Mutating a minibinder against a Sulfurimonas DUF3828 protein

The target was a DUF3828 domain-containing protein from Sulfurimonas. Its site combined a helix rich in aromatic side chains with neighboring strands and loops that carried tyrosines and several charged residues.

Target sequence: MTKYFIFYIFFSLTIFASEVDNKPFRELVVSYNHGVLLAAKKKKFDHLQEYLTQEIYFKTWIWLESYQDNYLFMDALLLGIKFGEFNQDGITATLDTHEKWKYRYIDIFRKKVSSEPVKTDYDMRYFFIQLEDGTWKINHIKIIKEVNTPIEDK

Starting minibinder, 86 residues: MPDELEKLLKELVKLFKNPSKNNHDKIEKVFRKYLRIVKKLKNRKIMKKYVKELFKVLKSARKNHPGFSFPHYIIFFRLFRRTFFQ

This is the structural model for those sequences.
Amino acid sequence: MTKYFIFYIFFSLTIFASEVDNKPFRELVVSYNHGVLLAAKKKKFDHLQEYLTQEIYFKTWIWLESYQDNYLFMDALLLGIKFGEFNQDGITATLDTHEKWKYRYIDIFRKKVSSEPVKTDYDMRYFFIQLEDGTWKINHIKIIKEVNTPIEDK
Amino acid sequence: MPDELEKLLKELVKLFKNPSKNNHDKIEKVFRKYLRIVKKLKNRKIMKKYVKELFKVLKSARKNHPGFSFPHYIIFFRLFRRTFFQ
Repeated sequence: MTKYFIFYIFFSLTIFASEVDNKPFRELVVSYNHGVLLAAKKKKFDHLQEYLTQEIYFKTWIWLESYQDNYLFMDALLLGIKFGEFNQDGITATLDTHEKWKYRYIDIFRKKVSSEPVKTDYDMRYFFIQLEDGTWKINHIKIIKEVNTPIEDK
Repeated sequence: MPDELEKLLKELVKLFKNPSKNNHDKIEKVFRKYLRIVKKLKNRKIMKKYVKELFKVLKSARKNHPGFSFPHYIIFFRLFRRTFFQ
């Protein structure tokens, strides 16, 4: 994943300026998704610790590493993200999103594009916790709904 | 709990030897049951071990059974994310 993907996400968020009061949480979600794509592409996981508590970081690492261990490259593109309901209660918070992604999988061992592209629509809930030093991190990620649609049907 | 995980792995190996349509639903149920146990493990090293063992079984099935199509293989990676993080 390239830096242009993150820049595009930030540019899109400025269009929805009405969500200014939850801006740090929107930025965490954006940074997390960039970090996932970078980790999938460059096998670089360390930056995810900045956005995730240790437990969710470890699960994310295991998830992404499973592709690598099976010689699969998850070639993903974030097509769009809409931010929804935000709630904060003391040191916890939640932020809902609707996310549109495009995926394909490349078999690195056979050196072939291995799957037809799929569009995935997610309804997600991100859970945040504030640490003792005042920083916020993602503590849990819930996939509420996942709808996969084949892109090409020749 | 490790004994149950080893039992479920052996069951998956057995089911993958006969990858019929009827077995796809059984494989998915066993795959999910396995992951529900693994995600609750407190030892991160053991958790990682059993995730690796699970995908070793899937990788072997993909290599050894030409009828095990690539779309079915990818479904397990997506099911993994959905189950492991819930």

All structures and binding outcomes here were computed, and none was measured.

In the starting model, the binder's third helix ran along the target helix from F58 to N70. Its fourth helix and tail lay against target W63 and reached the strands around Y122, I143 and E146. Each variant was made from the best design so far, called the reference, and compared with it.

Honestly, the F80N mutant looked like a large step backward in predicted binding. Binder F80, in the fourth helix, had rested against target W63, and with asparagine there the binder could not be placed with confidence. A small polar amide was probably a poor substitute for a ring beside that tryptophan.

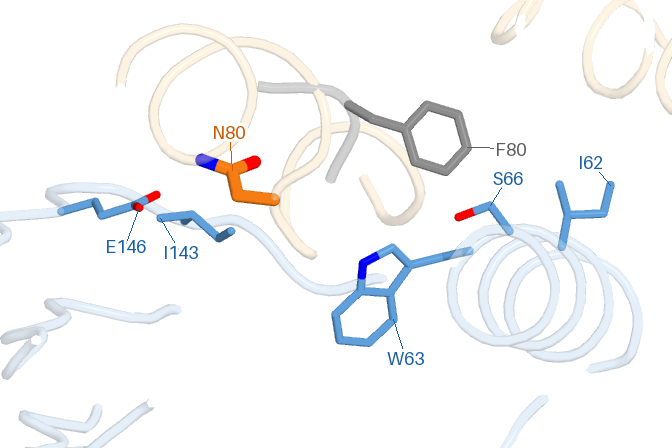
F80N laid onto the earlier design's pose, with the old side chain gray, the new one orange and target residues, including I62, W63 and S66, blue. These views use one predicted model apiece and draw its polar contacts as dashes; the text counts only contacts that most of the models share.

Status of K52E/F84L: predicted affinity fell far below the reference. Binder K52, in the third helix, had grazed target D69, while glutamate found no stable partner. In the fourth helix, F84 had leaned on target K59 and I62, whereas leucine met W63 and made a backbone hydrogen bond to K59. Binder K48 also lost its salt bridge to target E65. An added acid near target E65 and D69 may have been unfavorable, but neither mutation was tested alone.

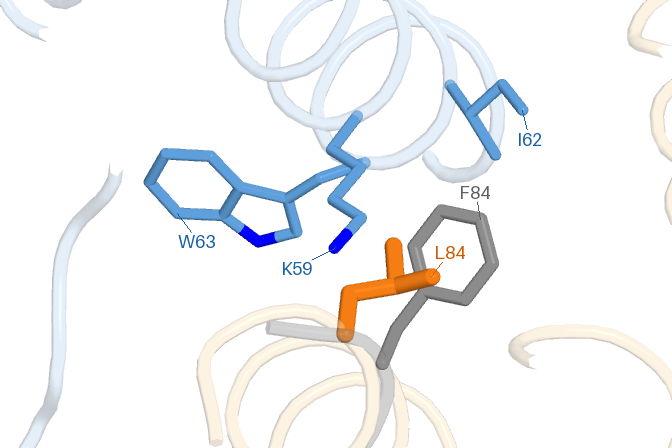
F84L with target K59, I62 and W63.

Next came F55S, and the predicted call was reduced binding. The third-helix phenylalanine had covered target S66 and N70, which serine hardly reached. Binder Y73 also lost its hold on target N70 and L72, so the cost may have involved rearrangement beyond the missing ring.

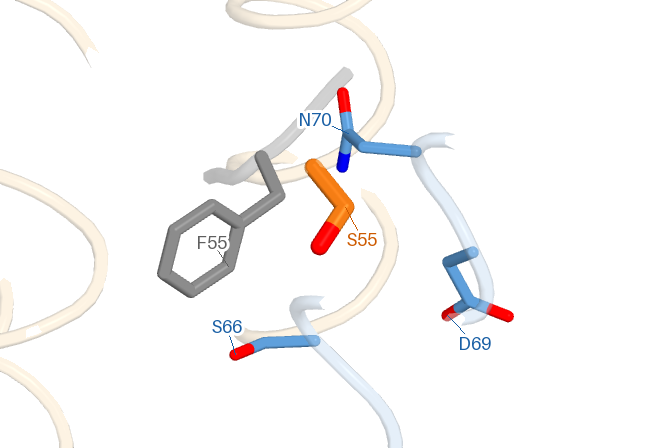
F55S with target S66, D69 and N70.

As a result of K59R/Q86S, predicted affinity was gained. Binder K59, in the third helix, had hydrogen-bonded to the backbone of target D69. Arginine formed a salt bridge with that aspartate and added a backbone hydrogen bond to target N70. At the binder's tip, Q86 had bonded to the backbone of target I143, while serine made a backbone hydrogen bond to target H140. Binder F85 now paired backbone to backbone with target I143 and touched I141. Either the charge pairing or the reseated tail could explain the gain, and both mutations entered the reference.

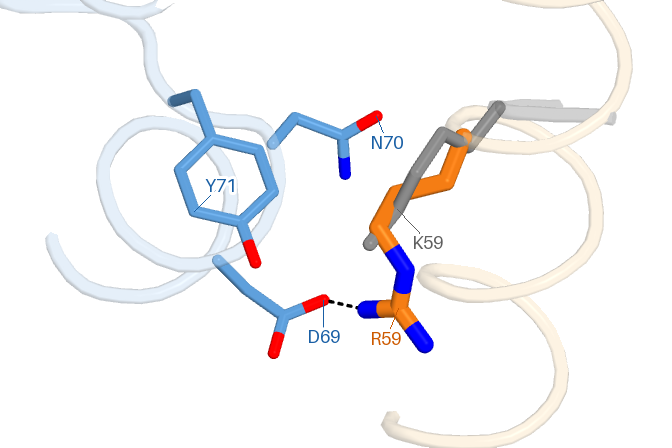
Binder K59R with target D69, N70 and Y71.

The F55V/R82K mutant looked like a major setback in the predictions. Valine kept most of F55's contacts on the target helix, losing E65. In the fourth helix, R82 had formed a salt bridge with target E146, but lysine only brushed I143. The lost charge pair was a plausible cause, though its effect could not be separated from the valine's.

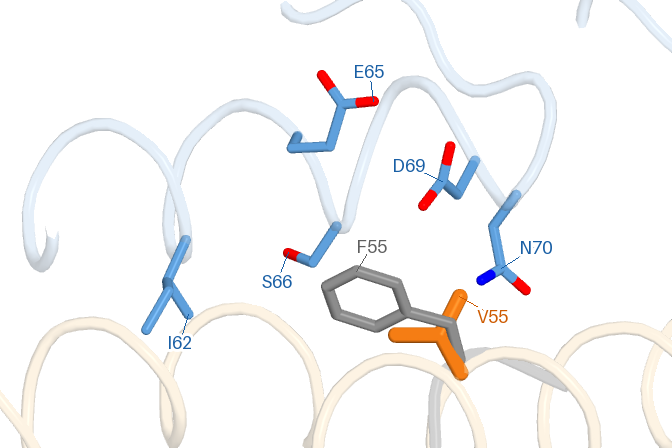
F55V with target E65, S66, D69 and N70.

Status of K48S/F80E: computed affinity was greatly diminished. In the reference, third-helix K48 lay against target F58 and W61, and binder F80 against target I62 and S66. The variant gave no reliable arrangement to inspect. A carboxylate is costly to bury beside an isoleucine, which would fit the F80N result, although shortening K48 may also have mattered.

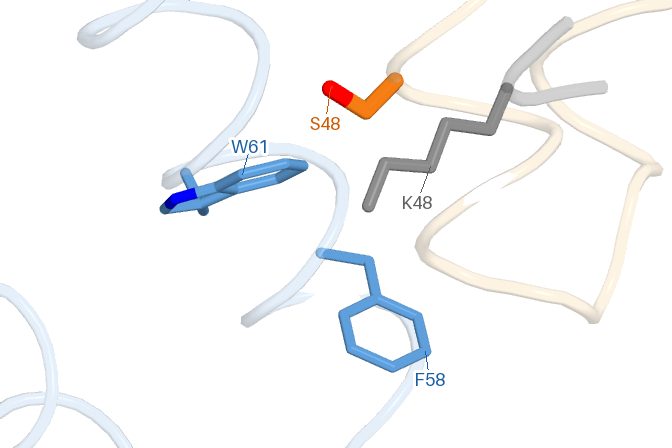
K48S with target F58 and W61.

For F84I, the predicted call was essentially no change in binding. Isoleucine stayed against target K59 and gave up I62, while binder R81 gained a hydrogen bond to target Y103. An aromatic ring seemed dispensable at this end of the fourth helix, but with no clear gain the reference kept F84.

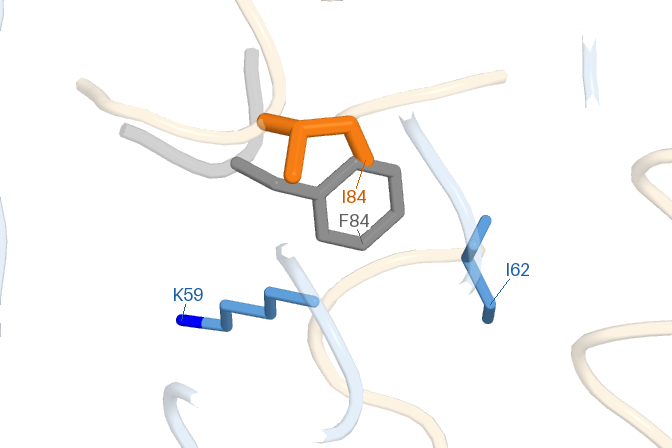
F84I with target K59 and I62.

With K48M/F80Y, modelled affinity was neither gained nor lost. Methionine preserved K48's contacts with target F58 and W61 and added I62, as might suit a flexible nonpolar chain. Tyrosine kept F80's contact with target I62, traded S66 for W63 and K59, and hydrogen-bonded to the latter's backbone. Binder R78, however, lost hydrogen bonds to target T120 and N148, perhaps offsetting those additions. Neither mutation was kept.

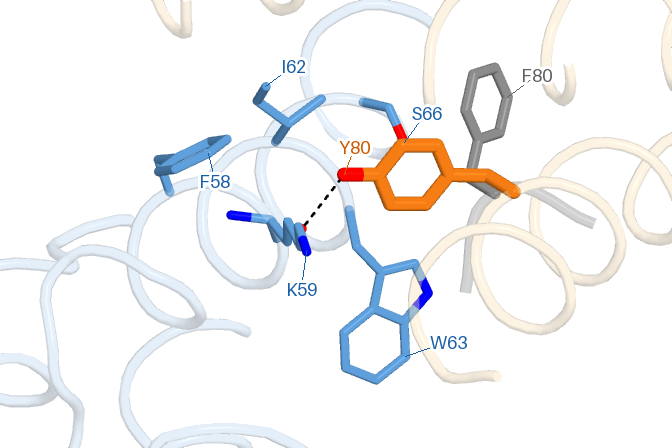
F80Y with target K59, I62, W63 and S66.

Honestly, R59Q/F80W looked like a long step backward for predicted binding. Glutamine still bonded to target N70 but lacked arginine's salt bridge to D69. Tryptophan at binder position 80 kept target I62, added W63 and hydrogen-bonded to S66. Meanwhile, binder R78 lost target T120, and binder F84 lost target I62. The missing charge, a bulkier ring disturbing its neighbors, or both could have been responsible.

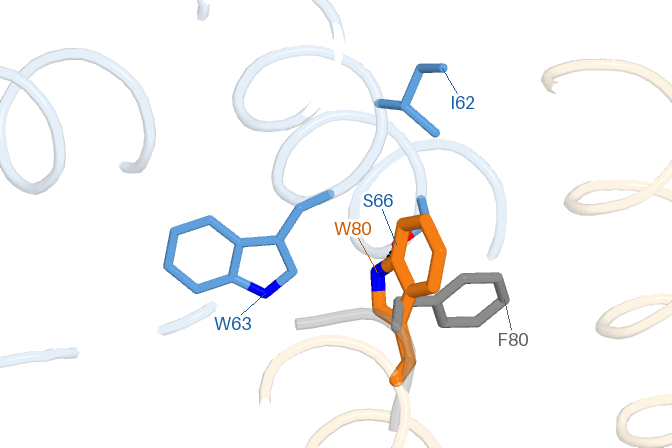
F80W with target I62, W63 and S66.

Status of F77D/F84A: expected affinity dropped sharply, and the complex could not be modelled with confidence. Binder F77, in the fourth helix, had nestled among target S66, Y67, N70 and L72, while binder F84 had covered target K59 and I62. Swapping one ring for a charge and the other for a methyl group probably removed too much nonpolar surface.

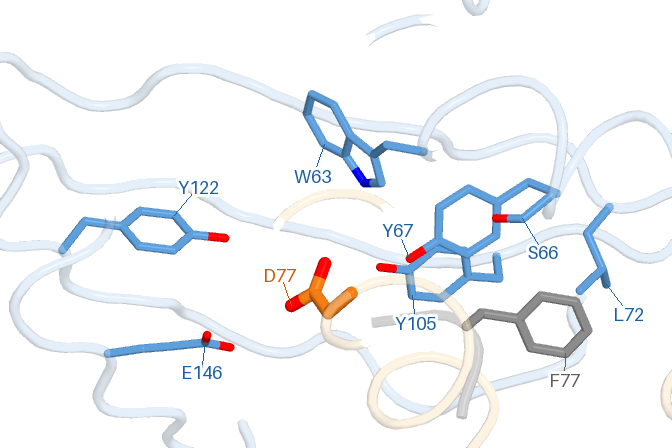
F77D laid onto the earlier design's pose, with target S66, Y67, L72 and Y105.

The prediction for R81Y was much weaker binding. Fourth-helix R81 had stretched along target W63 and I143 and hydrogen-bonded to Y122. Tyrosine kept the packing but lost the bond, and the salt bridges from binder R62 to target D107 and binder R78 to target E146 disappeared too. This spot apparently suited a flexible chain with a positive tip better than a rigid ring.

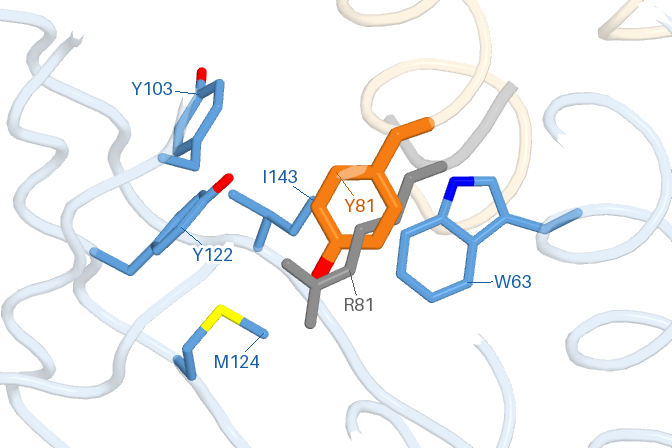
R81Y with target W63, Y122 and I143.

As a result of R59H/F70Y, predicted affinity was lost. Histidine only skimmed target N70 and dropped R59's salt bridge to D69, although binder K52 picked up that aspartate. Early in the fourth helix, F70 had touched target L72 and S114, and tyrosine retained only S114. Histidine's shorter reach and usually neutral ring offered one explanation, without ruling out the tyrosine.

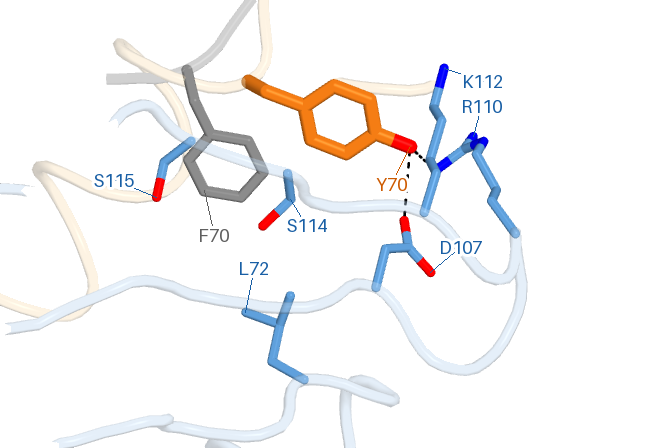
F70Y with target L72, D107 and S114.

The R62L/F80M mutant looked like a step backward in computed binding. Third-helix R62 had formed a salt bridge with target D107, bonded to the backbone of N70 and touched L72. Leucine retained only a backbone hydrogen bond to target R110. Methionine preserved F80's contacts with target I62 and S66, but binder R78 lost its links to target T120 and E146. The thinner polar network may explain the decline, with either mutation contributing.

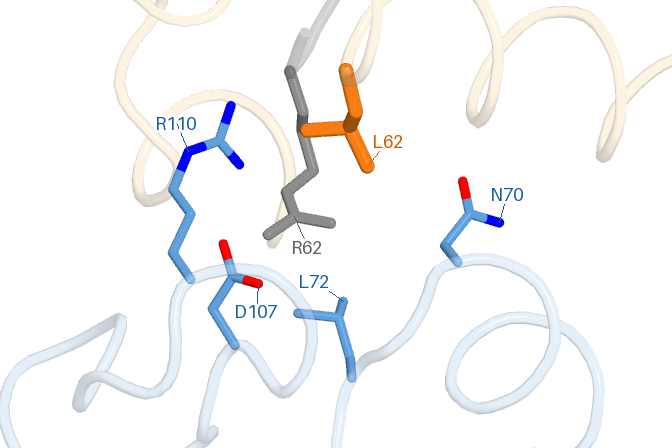
R62L with target N70, L72, D107 and R110.

Status of L58R: predicted affinity diminished versus the reference. The third-helix leucine had scarcely met target N70. Arginine lay against target S66 and N70, bonded to the S66 backbone and formed a salt bridge with D69. These apparently favorable contacts did not explain the result.

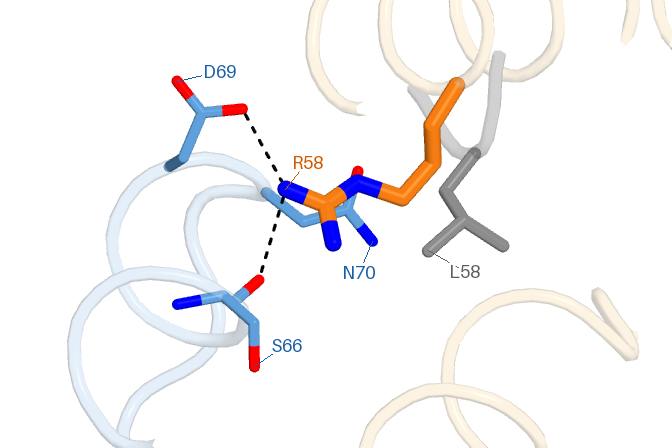
L58R with target S66, D69 and N70.

Then came P66Q/R81E, with a predicted call of greatly reduced binding. Binder P66, in the loop before the fourth helix, had only glanced off target R110, and glutamine made no lasting contact. Glutamate at binder position 81 kept target W63 but lost I143 and Y122, while binder F85 lost target I141 and its backbone pairing with I143. Charge reversal seemed the likelier cause, given the earlier sensitivity of R81.

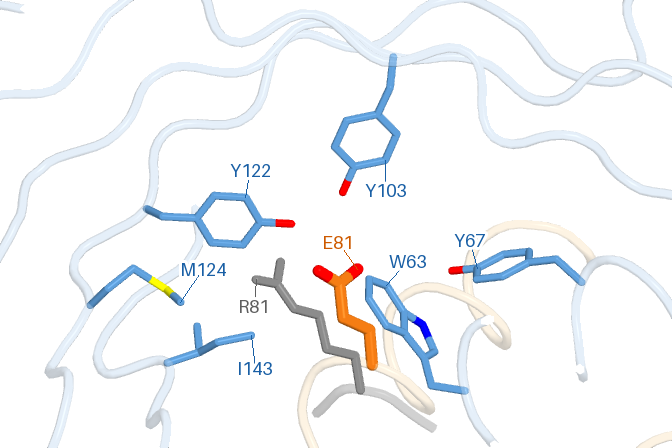
R81E with target W63, Y103, Y122 and I143.

With L58V/F77L, modelled affinity declined. Valine gave up L58's faint contact with target N70. Leucine at binder position 77 still met target S66 and Y67 but no longer reached N70 or L72. A smaller hydrophobic side chain may have filled only part of the space the ring had occupied, though the pair left this unproven.

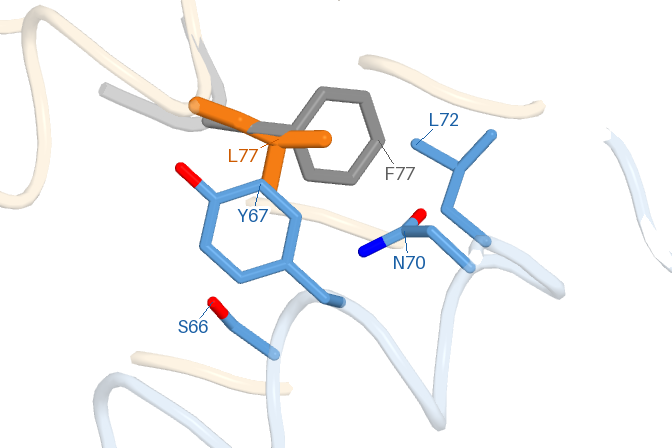
F77L with target S66, Y67, N70 and L72.

Honestly, F55G/R62K looked like a wash in predicted binding. Glycine left only a trace of F55's contact with the target helix, and lysine kept just the target D107 salt bridge from R62's network. Binder F70 gained contacts with target D107 and V113. Why glycine was tolerated here when serine alone had hurt was unclear from the contacts. The reference stayed unchanged.

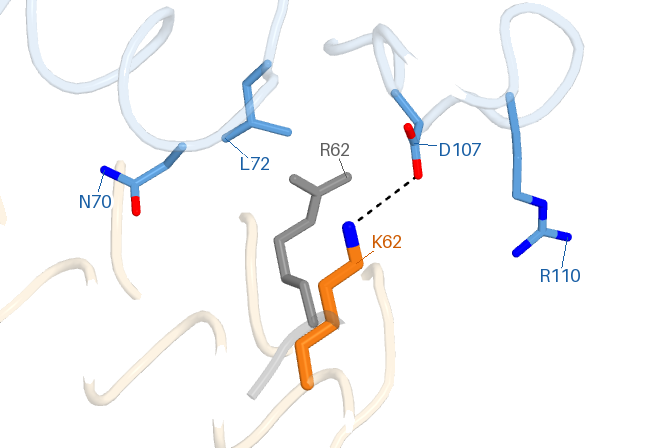
R62K with target N70, L72, D107 and R110.

Status of R81K: predicted affinity improved, and the variant became the reference. Lysine lay along target W63 and I143 and hydrogen-bonded to Y122, just as arginine had. Its slimmer tip may have fitted more comfortably, but the unchanged contacts gave no direct explanation.

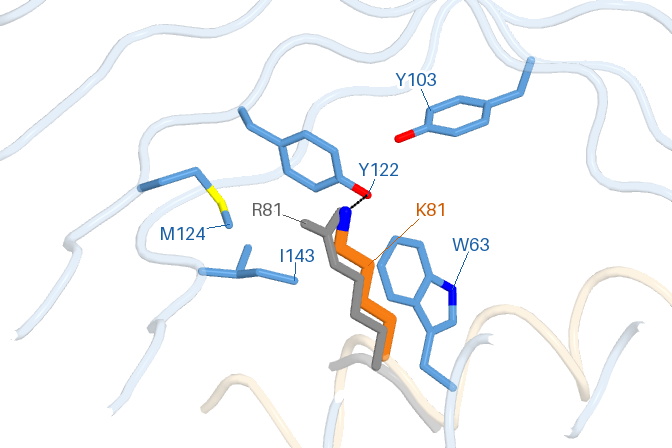
R81K with target W63, Y122 and I143.

For R62K/F77A, the predicted call was a steep loss of binding. Lysine kept R62's links to target D107 and the N70 backbone but lost L72. Alanine touched only target Y67, abandoning F77's contacts with S66, N70 and L72. Since R62K had been tolerated in another pairing, the missing ring was the stronger suspect.

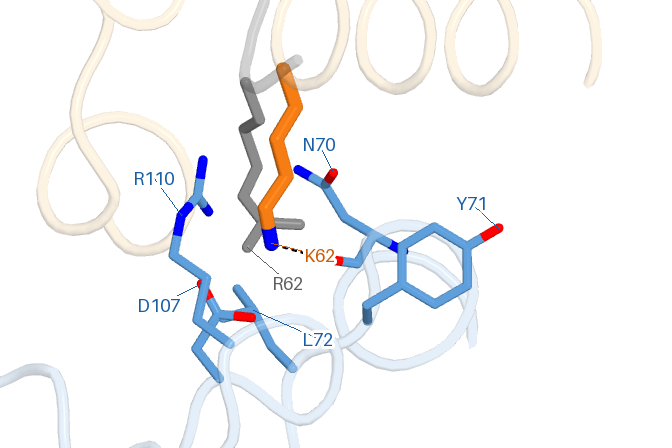
R62K with target N70, Y71, L72, D107 and R110.

The best design overall carried K59R/R81K/Q86S. It had a confidently modelled interface and was predicted to bind far better than the start.

Final sequence: MPDELEKLLKELVKLFKNPSKNNHDKIEKVFRKYLRIVKKLKNRKIMKKYVKELFKVLRSARKNHPGFSFPHYIIFFRLFKRTFFS

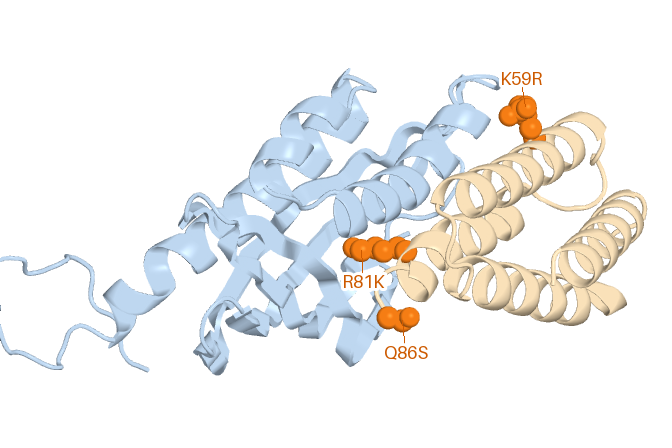
The final complex, with the target pale blue, the binder pale orange and side chains that differ from the start as orange spheres.

Against this target, the predictions favored an aromatic core on the binder's fourth helix. F77 covered the target patch around Y67 and L72, and every variant replacing it fared worse, though each carried a second mutation. Binder position 80, near target I62 and W63, suited phenylalanine and tolerated tyrosine alongside K48M. Position 84 accepted isoleucine, while binder F85, never mutated, spanned the target's helix and strand. Binder position 55 followed no simple size rule.

Around that core, the predictions favored long, positive binder side chains in particular places: arginine at 59 facing target D69 (introduced together with serine at 86), arginine or possibly lysine at 62 facing target D107, and the original arginines at 78 and 82 facing target E146. The clearest preference was for lysine at 81, lying along target W63 and bonding to Y122. The predictions argued against small or acidic residues at binder position 77, asparagine or glutamate at 80, tyrosine or glutamate at 81, and an extra arginine at 58, however attractive its contacts looked.